The target is RclR, an RCS-specific HTH-type transcriptional activator from Burkholderiaceae.

Target sequence: MCLAAFADVFALHLARRYGHDADTREAGTSLTQPKLSVVEHFIHEHIAENIHIEHLAALLHMSPSHFARAFKNATGHPPHLYLITERLRLAQSMLSEGSLPLIDIAARAGFQTQQHFTEVFHRYAGCTPRAFRLAHHRPTIR

Starting minibinder sequence: MSERELKDFLAAYFSDEELEELLRLLRGGSREEIRRFLSLYPDDGLAERAKKAVMDWVERNAQ

Predicted starting complex, target first:
């Protein structure tokens, strides 16, 4: 159950990679690769913080509505889904690689509460963060 | 704002699957079902405008 649901989260991430081909740009309804890179770097650097669409749009001198459409066209995903996917990917890494308490993983991945983290993780991964750790925790190298 | 205009606005903020579910809830779901759907999108930033537009539409059409 848990492992099968994770393929959907990873497939979303991989589909984003296919959607950034620069030669697919149309008459200004999508982001160029340099503009996309600016937004992706900002999200990565600020992943644990509140990220407002007005800020992302301002980086590119766009209105929020124009930015949201252009971002979805370029990546295949609305900005909030991209952020959730990146936060969950980071959380999955921390669940697999170490023994941090779930409340600390939630905070480091940018979720305001452990309860919200658990709800979102379960929706997208199909299992709780605790169940994921039990199934995928890698022992320390020894 | 008409339902069509709301749909066009929301399309930038949700996947096609999320949008279909949300529109179904707007047509026949309760306010609590709509809030539960939206609770997966925290009030911080990237979906905030879309969540506000949904709730504004719900309030205008609750009569």
């Amino acid at each position: 159950m848990c492992l099968a649901a994770f393929a959907d989260v990873f497939a979303l991430h991989l589909a984003r990679r296919y959607g950034h081909d620069a030669d697919t740009r149309e008459a200004g309804t999508s982001l160029t690769q340099p503009k996309l890179s600016v937004v992706e770097h900002f999200i990565h650097e600020h992943i644990a913080e509140n990220i407002h669409i007005e800020h992302l749009a301002a980086l590119l001198h766009m209105s929020p509505s124009h930015f949201a459409r252009a971002f979805k066209n370029a990546t295949g995903h609305p900005p909030h889904l991209y952020l959730i996917t990146e936060r969950l990917r980071l959380a999955q890494s921390m669940l697999s690689e170490g023994s941090l308490p779930l409340i600390d993983i939630a905070a480091r991945a940018g979720f305001q509460t452990q309860q919200h983290f658990t709800e979102v993780f379960h929706r997208y991964a199909g299992c709780t963060p605790r169940a994921f750790r039990l199934a995928h925790h890698r022992p320390t190298i020894r | 704002m008409s339902e069509r205009e709301l749909k066009d606005f929301l399309a930038a903020y949700f996947s096609d699957e999320e949008l279909e579910e949300l529109l179904r809830l707007l047509r026949g779901g309760s306010r609590e079902e709509i809030r539960r759907f939206l609770s997966l999108y925290p009030d911080d930033g990237l979906a905030e405008r879309a969540k506000k537009a949904v709730m504004d539409w719900v309030e205008r059409n609750a009569q």

All structures and binding effects described here come from a computer model's assessment of the interface, not from measurement.

## Variant 1: R49H + A62L

The double substitution R49H + A62L is computed to be favorable relative to the starting design. In binder helix 4, R49 forms a salt bridge with target E54 and rests against target I53 and P64. The shorter histidine keeps the P64 contact and hydrogen-bonds to E54, while binder E48 now lies near the like charge of E54. Position 62 makes no lasting target contact as either residue. Position 49 is thus the likelier source of the gain, but the effects are not separated. Both substitutions enter the template, the best design so far, on which each new variant is built and against which it is judged.

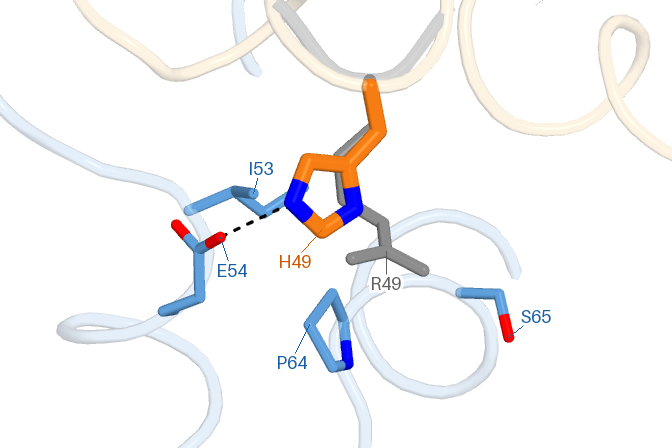
Binder substitution R49H, with the old side chain in gray, the new one in orange, and target I53, E54, P64 and S65 in blue. Here and below, any dashes link polar atoms that lie close in one sampled model; the text counts only contacts that most of the models share.

## Variant 2: L46K

L46K is far inferior by the score. Binder L46 projects from a loop into a largely hydrophobic pocket formed by target I51, I53, L56, P79, H80 and L83. With lysine the binder cannot be placed reliably, so its new contacts are unknown. A reasonable inference is that burying a charged amino group among these side chains is costly.

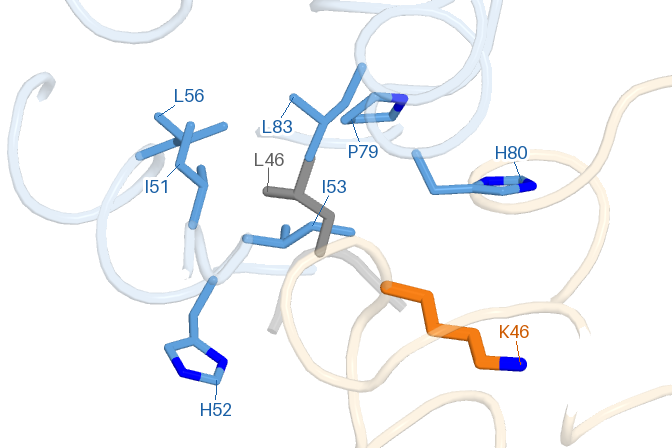
L46K beside target I51, I53, L56, P79, H80 and L83.

## Variant 3: L46N

Asparagine at the same position, L46N, is computed to be unfavorable, and again no trustworthy binding geometry emerges. Asparagine is uncharged and near leucine in size, but its amide needs hydrogen-bond partners that aliphatic side chains cannot supply. This suggests that the pocket disfavors polarity even without a charge.

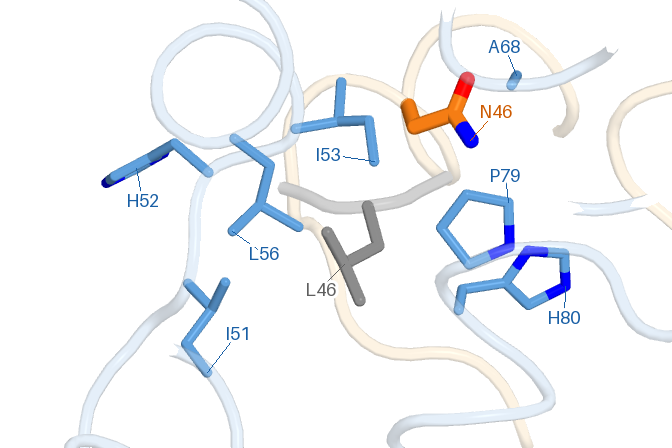
L46N among target I51, I53, L56, A68, P79 and H80.

## Variant 4: E18S

The E18S variant is inferior to the template by the score. Binder E18, in helix 2, hydrogen-bonds to target H80 and Y124 in the starting design, although in the current template it only grazes them and P78. Serine makes just a marginal contact with target R123. Such faint contacts explain little, but the loss of reach and of negative charge near an arginine may matter.

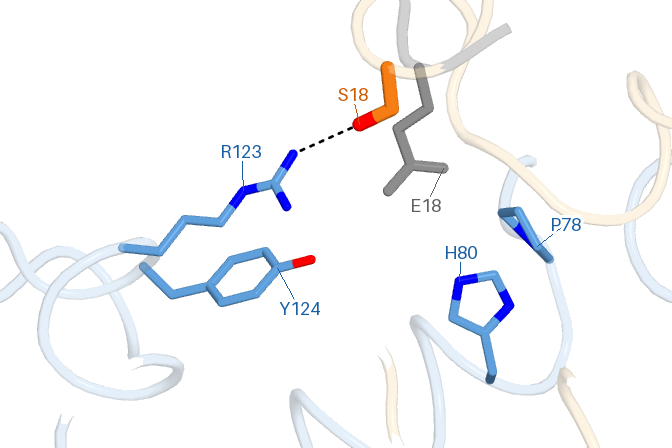
E18S with target P78, H80, R123 and Y124.

## Variant 5: L46D

L46D is computed to be strongly unfavorable. The packing of leucine against target I51, I53 and their neighbors gives way to a complex too uncertain to interpret. Aspartate carries a short, strongly hydrated side chain, and the pocket probably offers little compensation for stripping away that water. The template keeps L46.

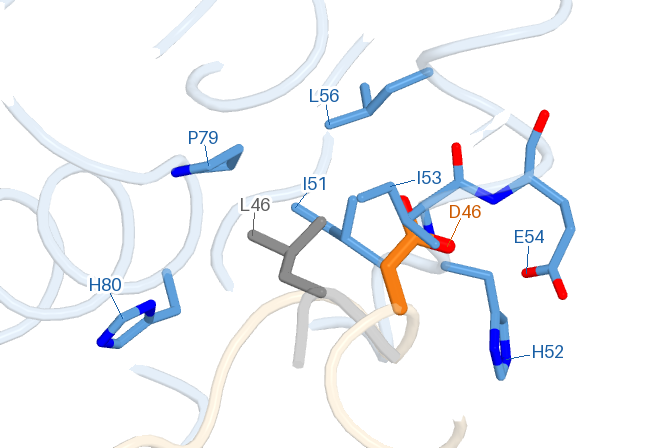
L46D, laid onto the template's pose, with target I51, I53, E54, L56, P79 and H80.

## Variant 6: A11D

By the score, A11D is superior to the template. In binder helix 1, A11 engages the target only through a backbone hydrogen bond to K72. Aspartate preserves that bond and adds salt bridges to target R69 and K72. The gain plausibly comes from matching a basic patch with an acid while giving up no existing contact. D11 is carried forward.

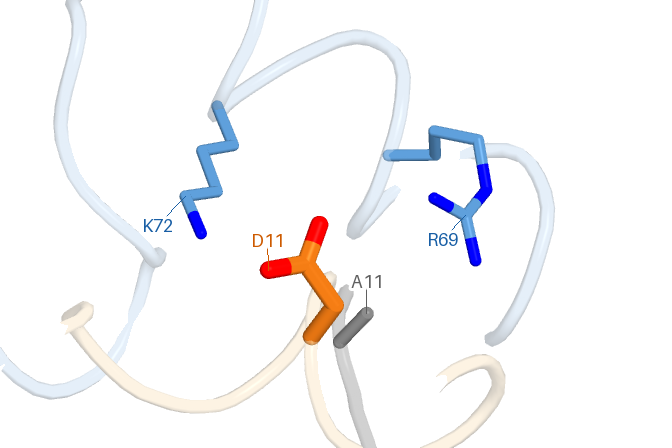
A11D next to target R69 and K72.

## Variant 7: D43N

D43N is computed to be neutral. The aspartate, in the same binder loop as L46, has no persistent target partner, whereas asparagine lies against target Q112 and hydrogen-bonds to it. Nearby, binder Y41 gains contact with target I84 and a hydrogen bond to target Y124, and binder D44 meets target H80. These added contacts bring no clear predicted benefit, and the template is unchanged.

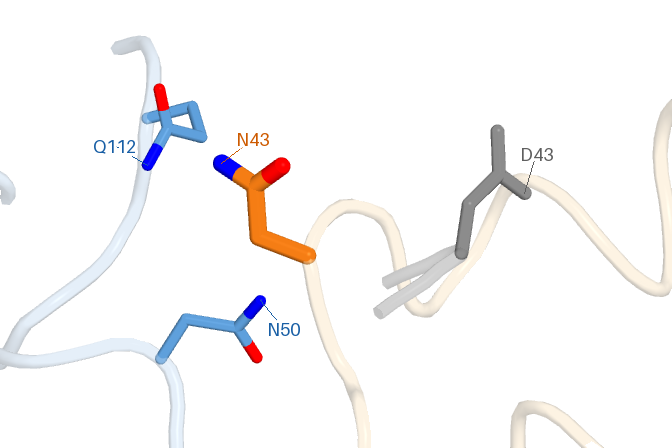
D43N with target N50 and Q112, the old binder laid onto the new pose.

## Variant 8: A12E

The substitution A12E is computed to be unfavorable. Binder A12, in helix 1, sits against target A68 and R69. Glutamate forms a salt bridge with R69 and a hydrogen bond with target S65, but loses the A68 contact. Perhaps the close fit of a methyl group is worth more than polar bonds that require a flexible side chain to be fixed and partly dehydrated. An acid that helps at one position need not help at its neighbor.

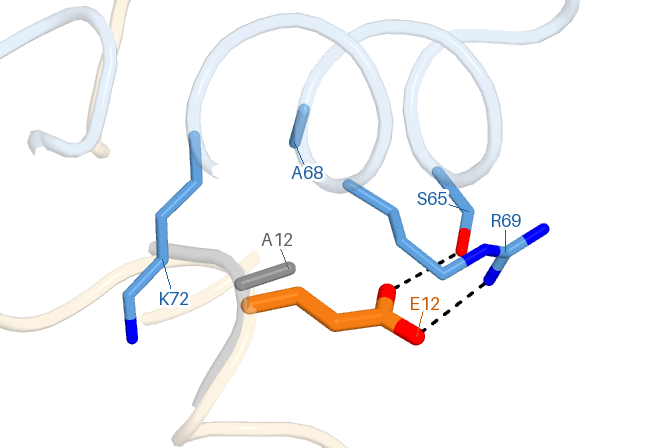
A12E facing target S65, A68, R69 and K72.

## Variant 9: F14W

F14W proves inferior by the score. Binder F14 lies in the loop after helix 1, where it packs against target H80 and bonds through its backbone to target K72. Tryptophan retains both interactions, and binder Y41 gains contact with target I84. The contacts do not account for the decline, though the larger indole may fit less comfortably.

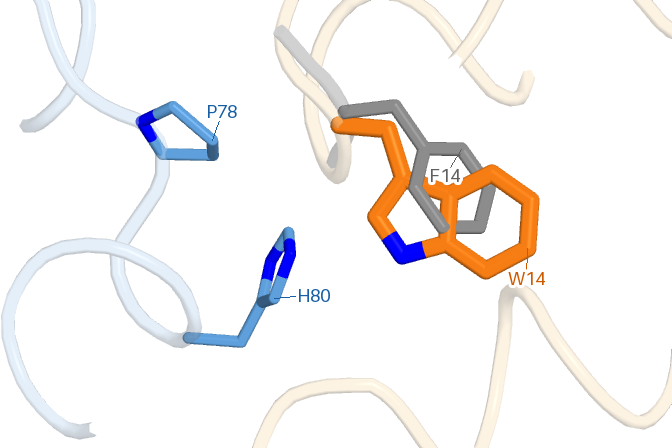
F14W alongside target P78 and H80.

## Variant 10: E18D

Shortening the binder's acid with E18D leaves the score essentially unchanged. In this template E18 hydrogen-bonds to target H80 and Y124. Aspartate keeps the Y124 bond and exchanges the H80 bond for a salt bridge with target R123. The trade appears even, suggesting that a carboxylate of either length can find partners here. E18 stays in the template.

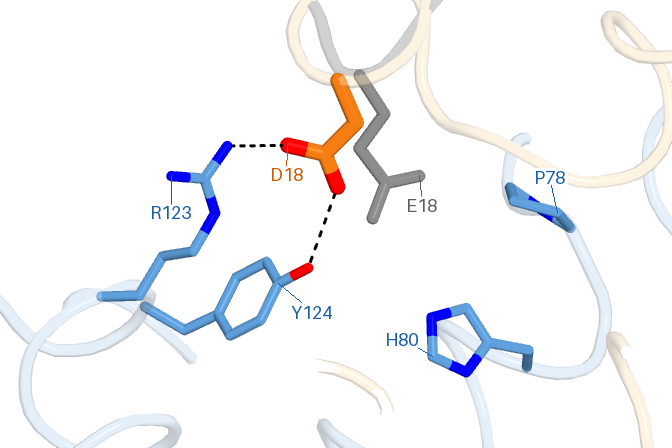
E18D near target P78, H80, R123 and Y124.

## Variant 11: E18F

E18F is computed to be highly unfavorable. Phenylalanine cannot reproduce the glutamate's hydrogen bonds to target H80 and Y124, and it merely brushes Y124. The backbone bond from binder Y13 to H80 also disappears. New packing of binder Y41 on target I84 and binder P42 on target F111 does not compensate. Together with the serine and aspartate results, this points to a preference for an acid at position 18.

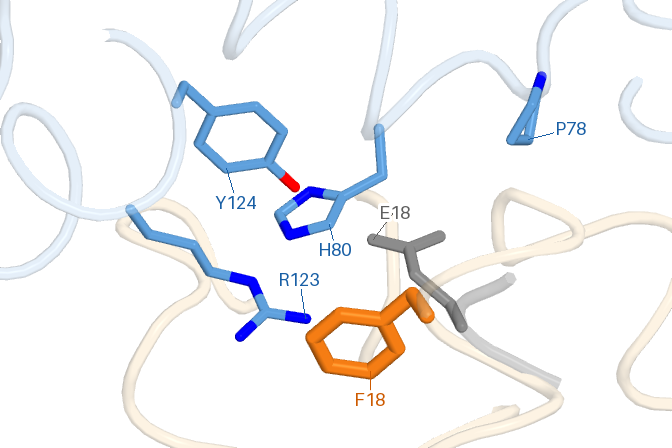
E18F and the target residues P78, H80, R123 and Y124.

## Variant 12: F14H

With F14H, the design is inferior by the score. The backbone hydrogen bond to target K72 survives, but histidine loses the packing that phenylalanine makes with target H80. An added main-chain bond between binder G45 and target I51 does not rescue the variant. The smaller, more polar ring probably covers H80 less well.

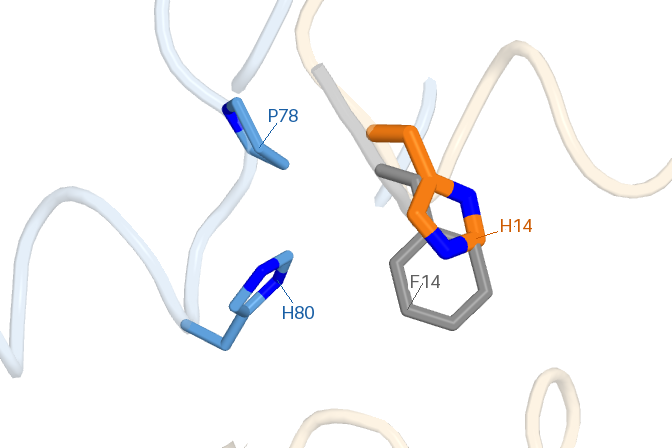
F14H beside target P78 and H80.

## Variant 13: Y13L + F14L

Replacing adjacent binder aromatics in Y13L + F14L is computed to be unfavorable. Their backbone bonds, from position 13 to target H80 and from position 14 to target K72, persist. However, L13 lacks the tyrosine's contact with target A68, and L14 lacks the phenylalanine's contact with H80. Farther away, binder E18 loses its bond to target Y124, and binder L46 and H49 lose touch with target L56 and P64, respectively. The rings may help seat the whole interface, although neither substitution can be blamed individually.

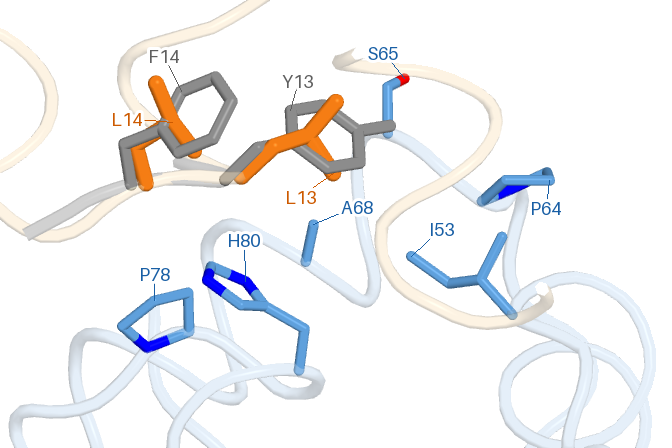
Y13L + F14L with target I53, P64, S65, A68, P78 and H80.

## Variant 14: F14Y

F14Y is superior by the score. Tyrosine makes the same contacts as phenylalanine, packing against target H80 and bonding through its backbone to target K72. The visible change is at binder Y41, which now lies against target I84 and Y124 and hydrogen-bonds to Y124. The benefit may be indirect, but similar Y41 contacts appear in variants 7 and 9 without a gain, so they are an incomplete explanation. Position 14 seems best served by a six-membered aromatic ring, and Y14 joins the template.

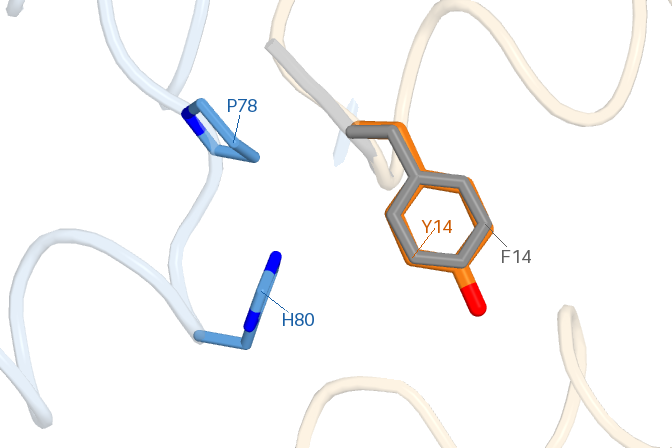
F14Y next to target P78 and H80.

## Variant 15: D43N

Applied to the template containing Y14, D43N is computed to be favorable. Here binder D43 already touches target N50 and Q112. Asparagine keeps the N50 contact and hydrogen-bonds to Q112 and to the backbone of target G110. Its amide can donate hydrogen bonds, unlike a carboxylate, which may suit this target loop.

Elsewhere, binder Y13 gains contact with target I53 and binder S15 with target P78, while target R69 loses its salt bridge to binder D11 and its bond to the backbone of binder D8. N43 is carried forward. The same substitution is neutral in variant 7, whose template differs only at position 14, so its predicted value appears to depend on context.

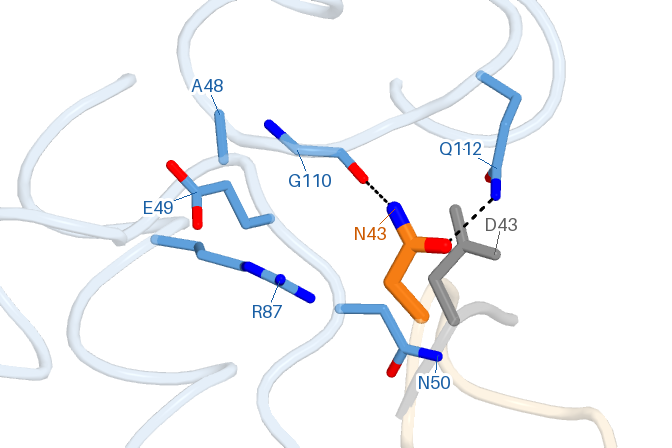
D43N among target A48, E49, N50, R87, G110 and Q112.

## Variant 16: L46Y

L46Y is markedly inferior by the score. In the template, binder L46 occupies the hydrophobic pocket and pairs its main chain with that of target I51. The tyrosine variant yields no dependable model of the complex. Its long, rigid, hydroxyl-tipped side chain probably cannot fit the space that accommodates leucine.

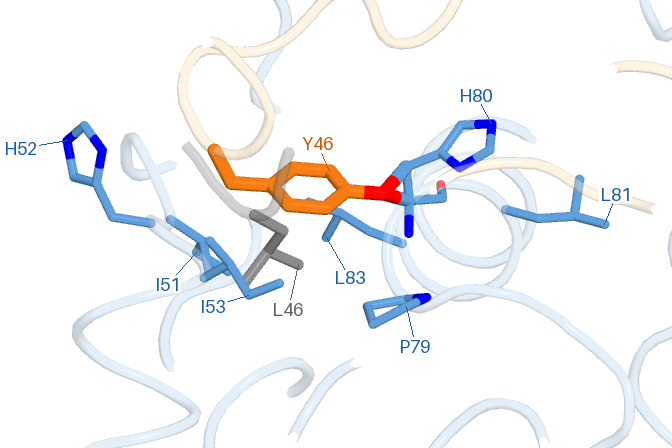
L46Y with target I51, I53, P79, H80, L81 and L83.

## Variant 17: A47Y + H49K

The pair A47Y + H49K is computed to be strongly unfavorable. Binder loop position 47 touches target H80 as either alanine or tyrosine, so the added bulk finds no new partner. Lysine at position 49 retains contact with target P64 but loses the histidine's packing on target I53 and E54 and its hydrogen bond to E54, and no salt bridge replaces them. Binder S15 also leaves target P78, and binder E48 loses a hydrogen bond to target H52. Crowding at position 47, poorer contact at position 49, or both could be responsible.

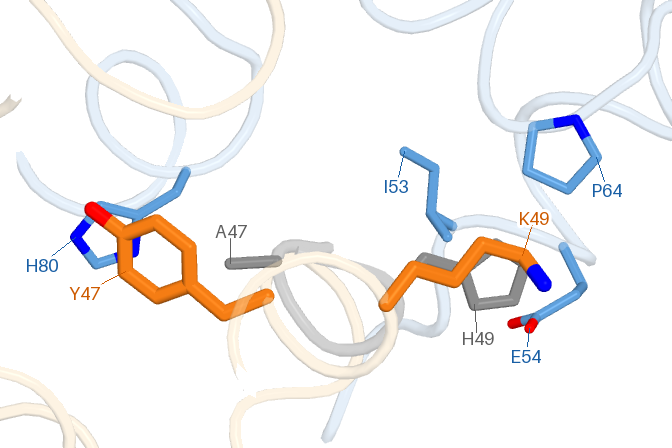
A47Y + H49K beside target I53, E54, P64 and H80.

## Variant 18: E48D

By the score, E48D is about equal to the template. Binder E48, in helix 4, leans on target H52 and hydrogen-bonds to it, but also lies near the negative charge of target E54. The shorter aspartate scarcely reaches H52 and is no longer close to E54. Lost attraction and relieved repulsion may cancel. The template retains E48.

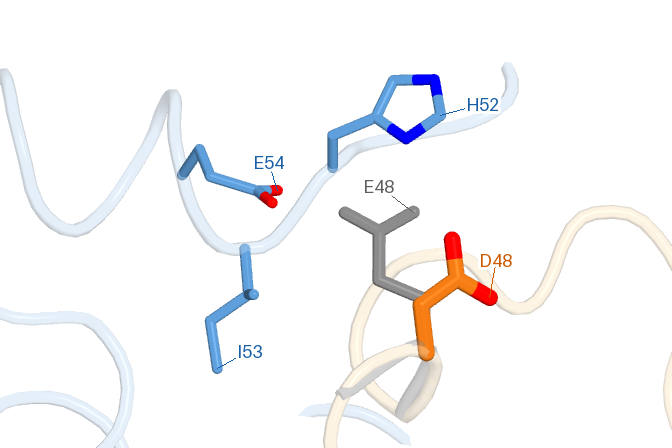
E48D near target H52, I53 and E54.

## Variant 19: E18Q + L46F

E18Q + L46F is far inferior by the score, and the binder docks in a different arrangement. Binder Q18 has no stable target contact, whereas E18 bonds to target H80. Binder F46 lies outside the leucine pocket, against target I84, R87, F111 and H116, and the main-chain bond to target I51 is gone. A ring too large for the pocket would agree with L46Y, but removing the charge at position 18 may also contribute. Neither substitution is kept.

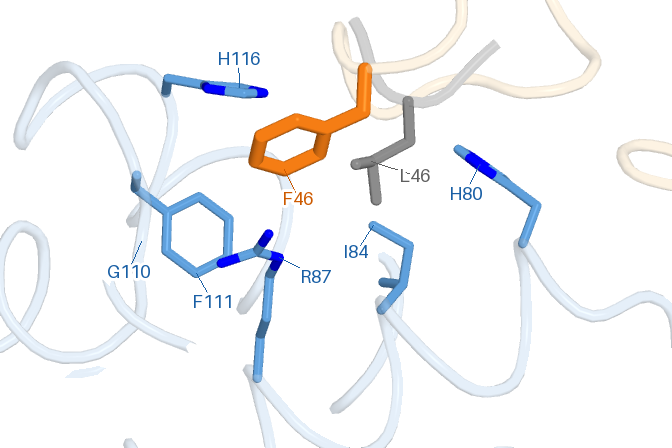
L46F with target H80, I84, R87, F111 and H116, the old binder laid onto the new pose.

## What the predictions favor

The best design is variant 15, which carries A11D + F14Y + D43N + R49H + A62L. It is far superior to the starting design by the score, and its interface is predicted with confidence.

Final sequence: MSERELKDFLDAYYSDEELEELLRLLRGGSREEIRRFLSLYPNDGLAEHAKKAVMDWVERNLQ

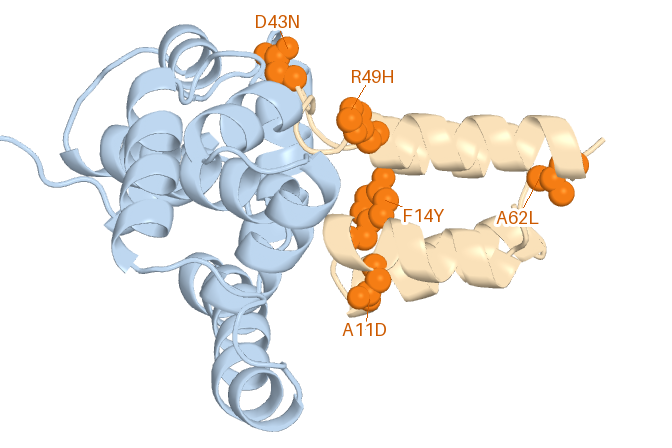
The final complex, with the target in pale blue, the binder in pale orange, and the side chains that differ from the start as orange spheres.

Above all, the predictions favor leucine at binder position 46, seated among target I51, I53, L56, P79, H80 and L83, with main-chain bonds from binder G45 and L46 to target I53 and I51. Charged, polar and aromatic replacements all fare worse. Around target H80, the favored binder has an acid of either length at position 18 and tyrosine at position 14, with phenylalanine next best. With Y14 present, asparagine is preferred at position 43, where it bonds to target G110 and Q112.

Toward the basic surface of target R69 and K72, the predictions favor aspartate at binder position 11 beside a small alanine at position 12. Binder Y13, A47 and H49 are sensible to retain, although the evidence for each comes from paired substitutions, while position 48 accepts either acid. The changes to avoid for predicted binding are replacing L46, removing the carboxylate at position 18, placing glutamate at position 12, and using tryptophan or histidine at position 14.